# Side-chain substitutions in a minibinder against phage T3 S-adenosylmethionine lyase

The target was S-adenosylmethionine lyase from Enterobacteria phage T3.

Target sequence: MIFTKEPAHVFYVLVSAFRSNLCDEVNMSRHRHMVSTLRAAPGLYGSVESTDLTGCYREAISSAPTEEKTVRVRCKDKAQALNVARLACNEWEQDCVLVYKSQTHTAGLVYAKGIDGYKAERLPGSFQEVPKGAPLQGCFTIDEFGRRWQVQ

Starting binder sequence: RPAWEDREFATPDDFLDYLLFYALNGADARSLARMLRRYSPDVQRRGRAALERFARLDPASASNYREVIRLFEQ

Here is the predicted structure of the unmutated complex.
């Protein structure tokens, strides 16, 4: 039997270029440009692993969620993850990005707009796949295979 | 002219997304207009139309998109 070891310090960043006040066509242009920007500098940002996730947010369980196209970036270390956060917060005017670690799936929000450093908020729980049919919280992500994820 | 104006894009559509994003920075509008001029007449027409369309879709940034159009048409 061969043991496959996951990299010890890989960080995943979930990031969107969308803004809620912009129409879909403008938001998709922003999304394509963000993807192109990330891909142009993999040493700075890491590897764009997927461009086809859907981030979902709703005010109440009974409400239809607001949806945004979401990118998953595989970052080799904290420096790359912070570079992605700073790019998204300052150039695409995002409030924060979700970052989670590959081994534990511990997750946090990184706020990097307009500050010299950054602020991180640890989320209680971990970023976990939700079985089909199980209840969803107000914030969740649908990956490129249709699997649903949330911090719980 | 600045060296970044010679930047090559994989496709004209990649350039158009770049153009629309950086049009918001009025300081770059002349360079963007010059970059658009180096494309085929079809791409130039598409770029002009996209800038005007985005000016209507994103009214808060309309003057920025239209400044690129103004310089492009000089």
């Amino acid at each position: 039997m061969i043991f496959t070891k996951e990299p010890a310090h890989v960080f995943y960043v979930l990031v969107s270029a969308f803004r809620s006040n912009l129409c879909d066509e403008v938001n998709m242009s922003r999304h394509r440009h963000m993807v192109s920007t990330l891909r142009a500098a993999p040493g700075l940002y890491g590897s764009v692993e997927s461009t086809d996730l859907t981030g979902c947010y709703r005010e109440a369980i009974s409400s239809a969620p607001t949806e945004e196209k979401t990118v998953r970036v595989r970052c080799k270390d904290k420096a790359q993850a912070l570079n992605v956060a700073r790019l998204a917060c300052n150039e695409w005017e995002q409030d924060c990005v979700l970052v989670y670690k590959s081994q534990t799936h511990t997750a946090g929000l990184v706020y990097a707009k307009g500050i010299d450093g950054y602020k991180a908020e640890r989320l209680p729980g971990s970023f976990q796949e939700v079985p089909k049919g199980a209840p969803l919280q107000g914030c969740f992500t649908i990956d490129e295979f249709g699997r649903r994820w949330q911090v719980q | 002219r600045p060296a970044w104006e010679d930047r090559e894009f994989a496709t004209p559509d990649d350039f158009l997304d770049y153009l629309l994003f950086y049009a918001l920075n009025g300081a770059d509008a002349r360079s963007l207009a010059r970059m658009l001029r180096r494309y085929s007449p079809d791409v130039q027409r598409r770029g002009r139309a996209a800038l005007e369309r985005f000016a209507r879709l994103d009214p808060a940034s309309a003057s920025n998109y239209r400044e690129v159009i103004r310089l492009f048409e000089q």

All structures and changes in binding described here were predicted by computer, not measured.

## Helices 1 and 3 against the target's C23 to H33 stretch

Trial 1 changed L to I at position 57, in binder helix 3, where the leucine rested against target C23, E25 and V26. The variant ranked about level with its parent, the starting design, which was retained. I57 touched the same residues, while binder D17 gained contact with target H33 and binder D58 with target V26. The site apparently accepted either shape of a nonpolar side chain this size.

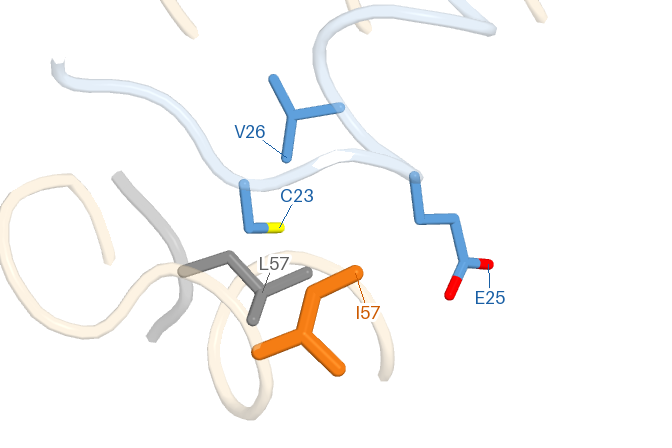
L to I at position 57, with the old side chain in gray, the new one in orange, and target C23, E25 and V26 in blue. These views use one predicted model apiece and draw its polar contacts as dashes; the text goes by what most predictions agree on, which may be fewer bonds.

Trial 2 changed Y to H at position 18, in helix 1, replacing a ring that lay against target H33. This design ranked lower and could not be placed reliably on the target. The smaller ring may have offered too little packing for the interface as it then stood.

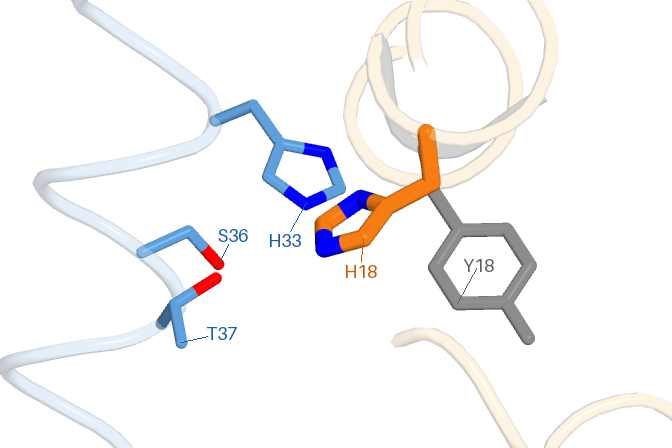
Y to H at position 18, with target H33, S36 and T37.

Trial 3 combined D to N at position 17 with R to Y at position 53. Binder D17 had hydrogen-bonded to target S29 and formed a salt bridge with target R32, while binder R53 had paired with target E25. The substitutions were predicted to destabilize the complex, and the binding geometry became uncertain. Each removed a charge that complemented the target, a plausible cost, although their effects could not be separated.

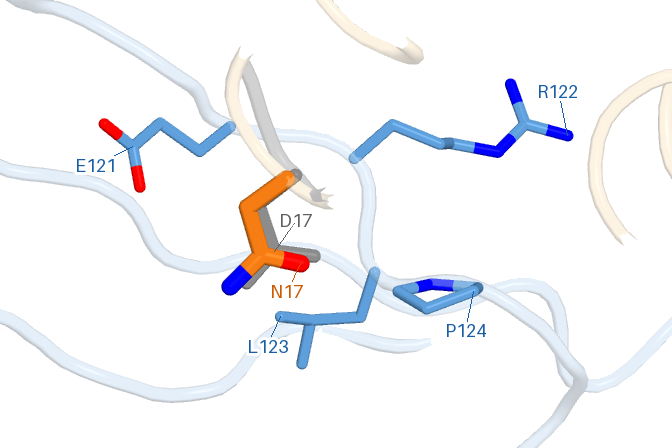
D to N at position 17, with the parent overlaid on the new pose near target E121, R122, L123 and P124.

Trial 4 paired L to H at position 20 with L to V at position 57. Binder L20 had only grazed target S29, whereas L57 had covered target C23, E25 and V26. The pair ranked below the parent, with no dependable placement. Valine may have been too short for its patch, or histidine may have disturbed packing around helix 1.

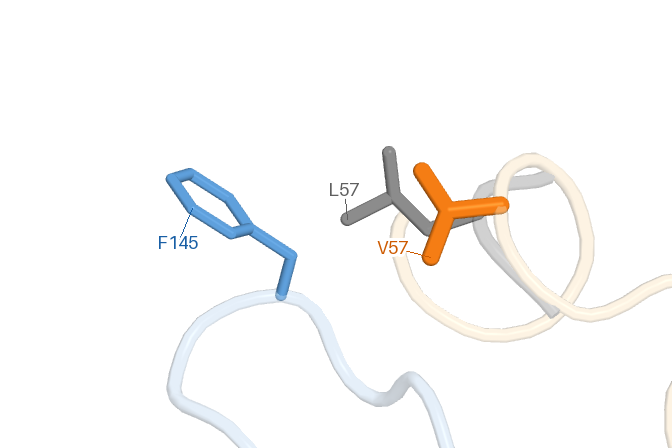
L to V at position 57, with the parent overlaid on the new pose near target F145.

## Helix 1 and the surface around target E91

Trial 5 made two substitutions, Y to H at position 18 and N to K at position 25. Binder Y18 had leaned on target H33, and N25 had no consistent partner. The variant ranked far higher and became the parent. H18 kept the contact with H33, while K25 hydrogen-bonded to the backbone of target E91 and formed a salt bridge with target E93. Since H18 alone had ranked lower in trial 2, the gain pointed to the lysine, whose long, positively charged side chain probably anchored helix 1 to this acidic patch.

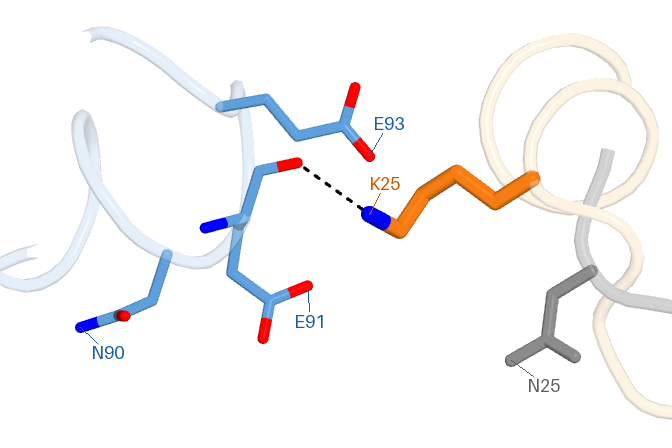
N to K at position 25, with the previous parent overlaid on the new pose near target N90, E91 and E93.

## The margins of the interface and a binder loop

Trial 6 changed L to N at position 57, the residue lying across target C23, E25 and V26. The design ranked lower than the new parent. N57 made a hydrogen bond to E25, and binder F21 lost contact with target E91. The polar bond apparently did not repay the loss of nonpolar packing.

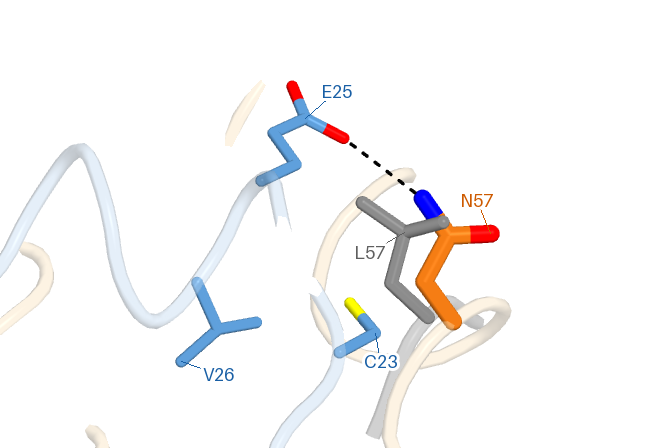
L to N at position 57, with target C23, E25 and V26.

Trial 7 changed D to L at position 14, where the aspartate in helix 1 just brushed target S36. The substitution was predicted to destabilize the complex greatly, and no well-defined arrangement emerged. So slight a contact did not explain so large an effect.

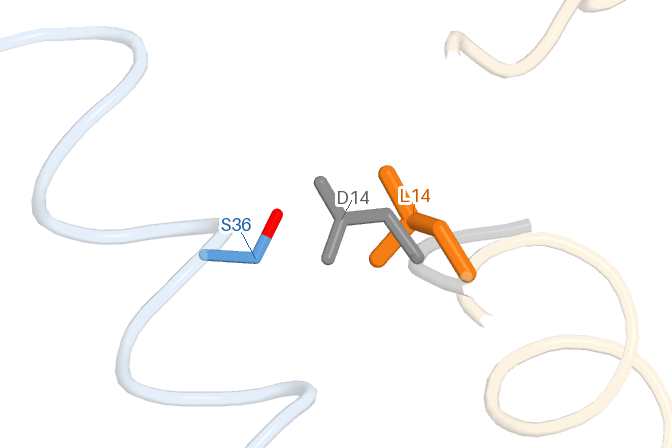
D to L at position 14, with target S36.

Trial 8 changed Y to Q at position 39, a loop residue with no persistent target contact. This variant ranked far higher, and Q39 was carried forward with H18 and K25. The glutamine also lacked a steady partner, but contacts shifted elsewhere. Binder R7 gained hydrogen bonds to target S36, including its backbone, and binder D17 settled against target S29. Meanwhile, K25 lost its salt bridge to target E93, and F54 its contact with target E25. The benefit was presumably indirect, perhaps arising from the binder's own conformation.

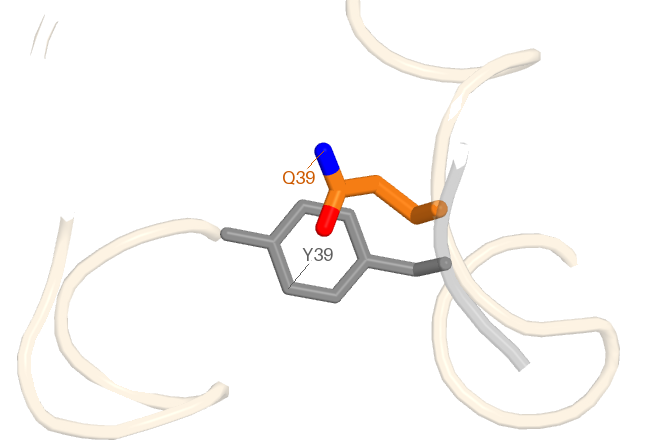
Y to Q at position 39, with no target residue near enough to be shown.

## The charged and aromatic face of helix 1

Trial 9 changed K to N at position 25, restoring the starting residue. In this parent, the lysine held target E91 through both a backbone hydrogen bond and a salt bridge. The reversion ranked far lower and left the binder's position unresolved. Short, neutral asparagine probably could not replace either interaction, in agreement with trial 5.

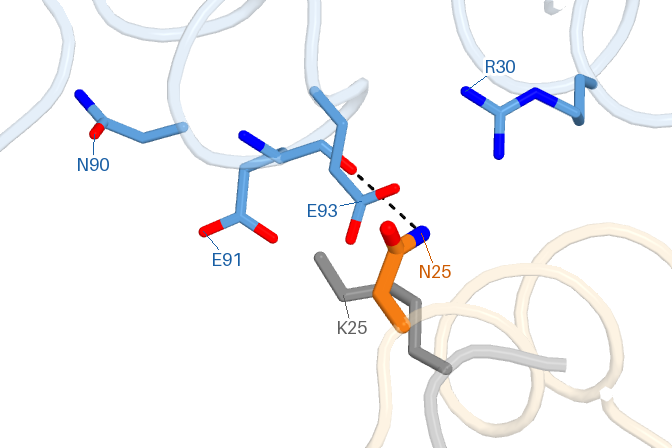
K to N at position 25, with target R30, N90, E91 and E93.

Trial 10 changed D to E at position 17. The aspartate had nestled among target S29, R32 and H33, hydrogen-bonding to the serine and pairing with the arginine. A large destabilization of the complex was predicted, with no trustworthy pose. Because glutamate kept the charge but added a methylene group, the site seemed to depend on exact placement of the carboxylate.

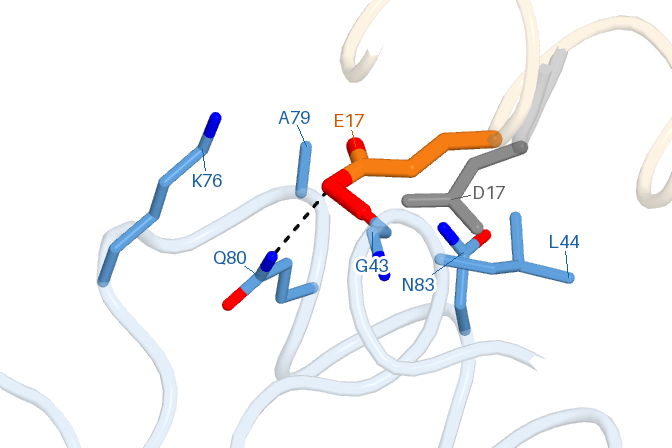
D to E at position 17, with the parent overlaid on the new pose near target G43, L44, K76, A79, Q80 and N83.

Trial 11 combined D to S at position 17 with F to V at position 54. Binder D17 had engaged target S29, R32 and H33, and F54, from helix 3, had pressed against target V26 and S29. The design ranked far below the parent and had no clear binding mode. Loss of the charge, the aromatic surface or both could have been responsible.

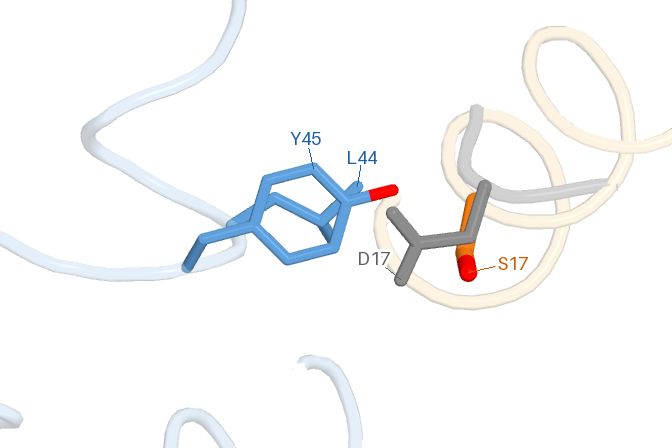
D to S at position 17, with the parent overlaid on the new pose near target L44 and Y45.

Trial 12 changed F to H at position 21, whose ring sat against target H33, E91 and W92. The result ranked far lower. H21 still touched H33 and W92, even hydrogen-bonding to the latter, but no longer reached E91. Binder H18 lost contact with target H33, and R7 loosened its hold on target S36 and T37. A salt bridge from K25 to target E93 and packing of R53 against target E25 did not compensate. The site likely preferred a larger, nonpolar ring.

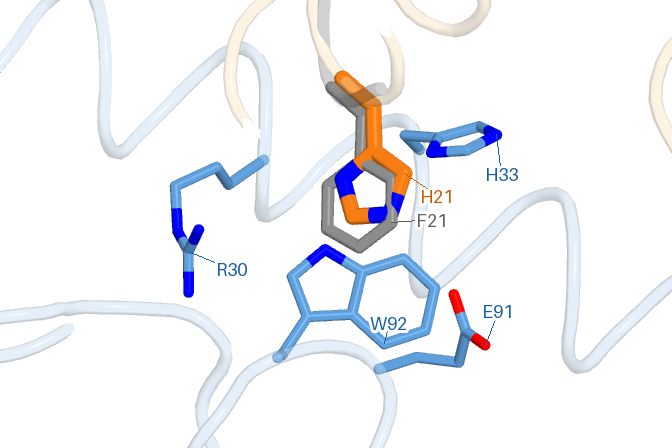
F to H at position 21, with target R30, H33, E91 and W92.

## Packing near target V26 and H33

Trial 13 joined A to L at position 29 with L to K at position 57. Binder A29, in helix 2, had no regular target contact, while L57 lay on target C23, E25 and V26. Together the substitutions were predicted to destabilize the complex. L29 found no steady partner. K57 kept contact with C23 and formed a salt bridge with E25 but left V26, and binder R7 lost contacts with target S36 and T37. The result fitted a nonpolar preference at position 57, though a contribution from L29 could not be excluded.

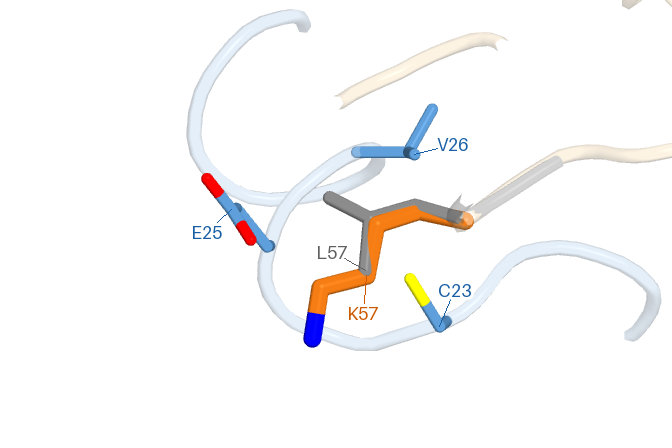
L to K at position 57, with target C23, E25 and V26.

Trial 14 changed F to M at position 21, removing the ring that met target H33, E91 and W92. The variant ranked far lower, and its placement was unreliable. Methionine is nonpolar but flexible, so this trial and trial 12 together suggested a need for both the flat shape and the hydrophobicity of phenylalanine.

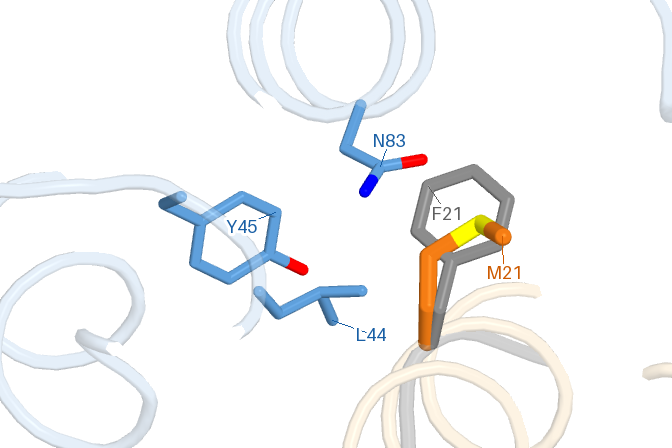
F to M at position 21, with the parent overlaid on the new pose near target L44, Y45 and N83.

Trial 15 changed H to F at position 18, where the histidine adjoined target H33. The design probably ranked lower, and the parent was kept. F18 preserved that contact, and binder R53 and F54 gained packing against target E25, but R7 lost its hydrogen bonds to target S36 and T37. Any cost may have come from this shift, since tyrosine, histidine and phenylalanine all reached H33.

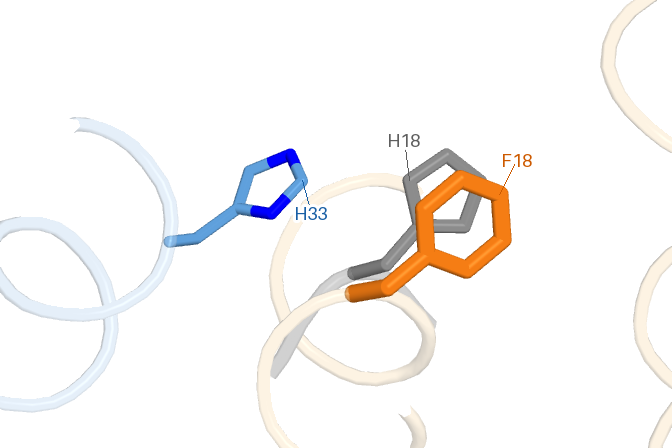
H to F at position 18, with target H33.

## Helix 1 along target E91, R30 and R32

Trial 16 changed K to A at position 25, deleting the amino group that bonded to the backbone and side chain of target E91. This was predicted to destabilize the complex severely. A25 made no lasting contact, and binder R7 lost its hydrogen bonds to target S36 and T37. Added packing, by L24 on target R30 and by R53 and F54 on target E25, did not offset the loss. Like asparagine, alanine presumably lacked the necessary reach and charge.

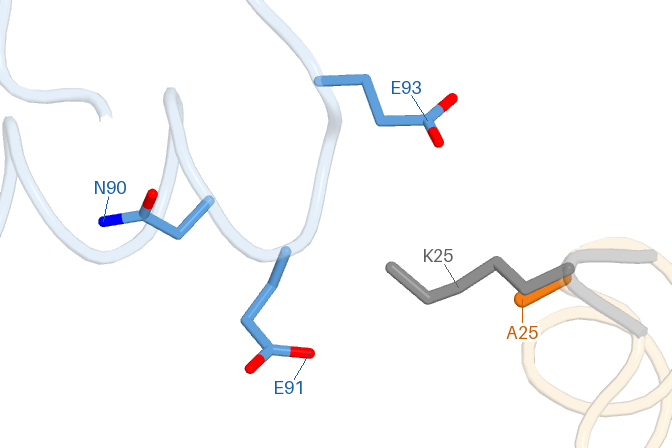
K to A at position 25, with target N90, E91 and E93.

Trial 17 changed L to Q at position 24, where the leucine touched L22 in a target loop. The variant ranked higher and became the parent. Q24 only skimmed target R30. Binder F54 regained contact with target E25, while R7 gave up its contacts with target T37 and the S36 backbone. A polar side chain may have suited the neighborhood of R30, but the contacts offered no clear explanation.

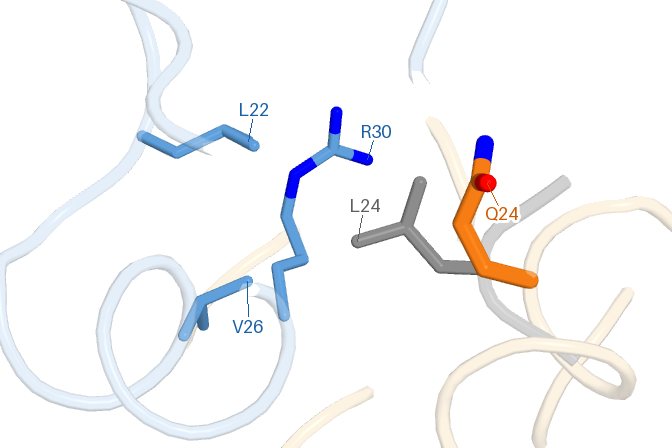
L to Q at position 24, with target L22, V26 and R30.

Trial 18 changed D to Q at position 17, where the aspartate hydrogen-bonded to target S29 and formed a salt bridge with target R32. It ranked far lower than the parent. Q17 lay against R32 but made neither polar interaction. Binder Y22 took the place of H18 against target H33, and F54 parted from target E25. Both longer and uncharged, glutamine reinforced the inference that this site required a short, acidic residue.

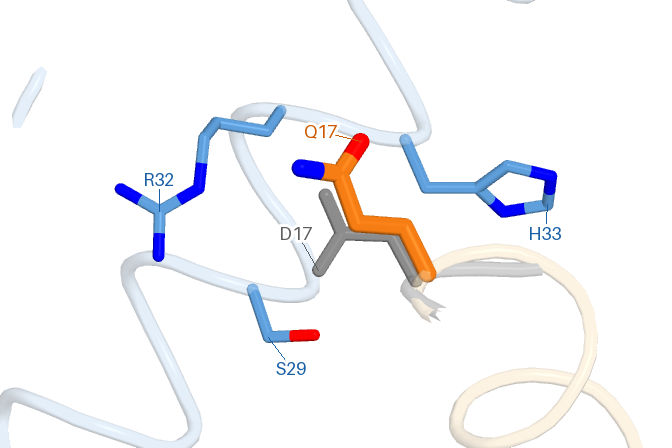
D to Q at position 17, with target S29, R32 and H33.

## The interface as a whole

The best design came from trial 17 and ranked far higher than the start, with a confidently predicted interface. It carried Y to H at position 18, L to Q at position 24, N to K at position 25 and Y to Q at position 39.

Final binder sequence: RPAWEDREFATPDDFLDHLLFYAQKGADARSLARMLRRQSPDVQRRGRAALERFARLDPASASNYREVIRLFEQ

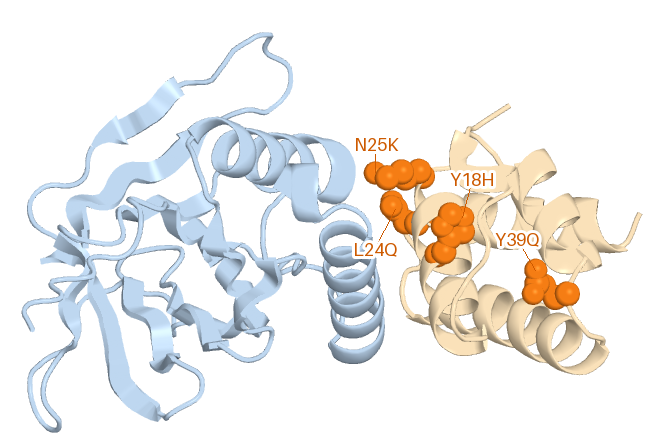
The final complex, with the target in pale blue, the binder in pale orange and the side chains that differ from the start as orange spheres.

The predictions favored a binder whose helix 1 presented a short acid, a nonpolar ring and a long base. D17 met target S29 and R32, F21 lay against target H33, E91 and W92, and K25 reached the backbone of target E91. Every single substitution away from these residues ranked far lower, even the conservative glutamate at position 17.

On helix 3, the favored pattern was leucine or isoleucine at position 57, over target C23, E25 and V26. Beside it, R53 paired with target E25, and F54 covered target E25, V26 and S29, although these two were replaced only alongside D17. Binder H18 against target H33 and R7 bonded to target S36 completed the interface, but histidine was never shown to be better than tyrosine at position 18.

Outside the main contacts, the predictions favored glutamine at positions 24 and 39 and aspartate over leucine at position 14, for reasons that remained unclear. They argued against lengthening or neutralizing D17, trading K25 for a short neutral residue, or giving up nonpolar packing at positions 21 and 57 in exchange for a new polar bond.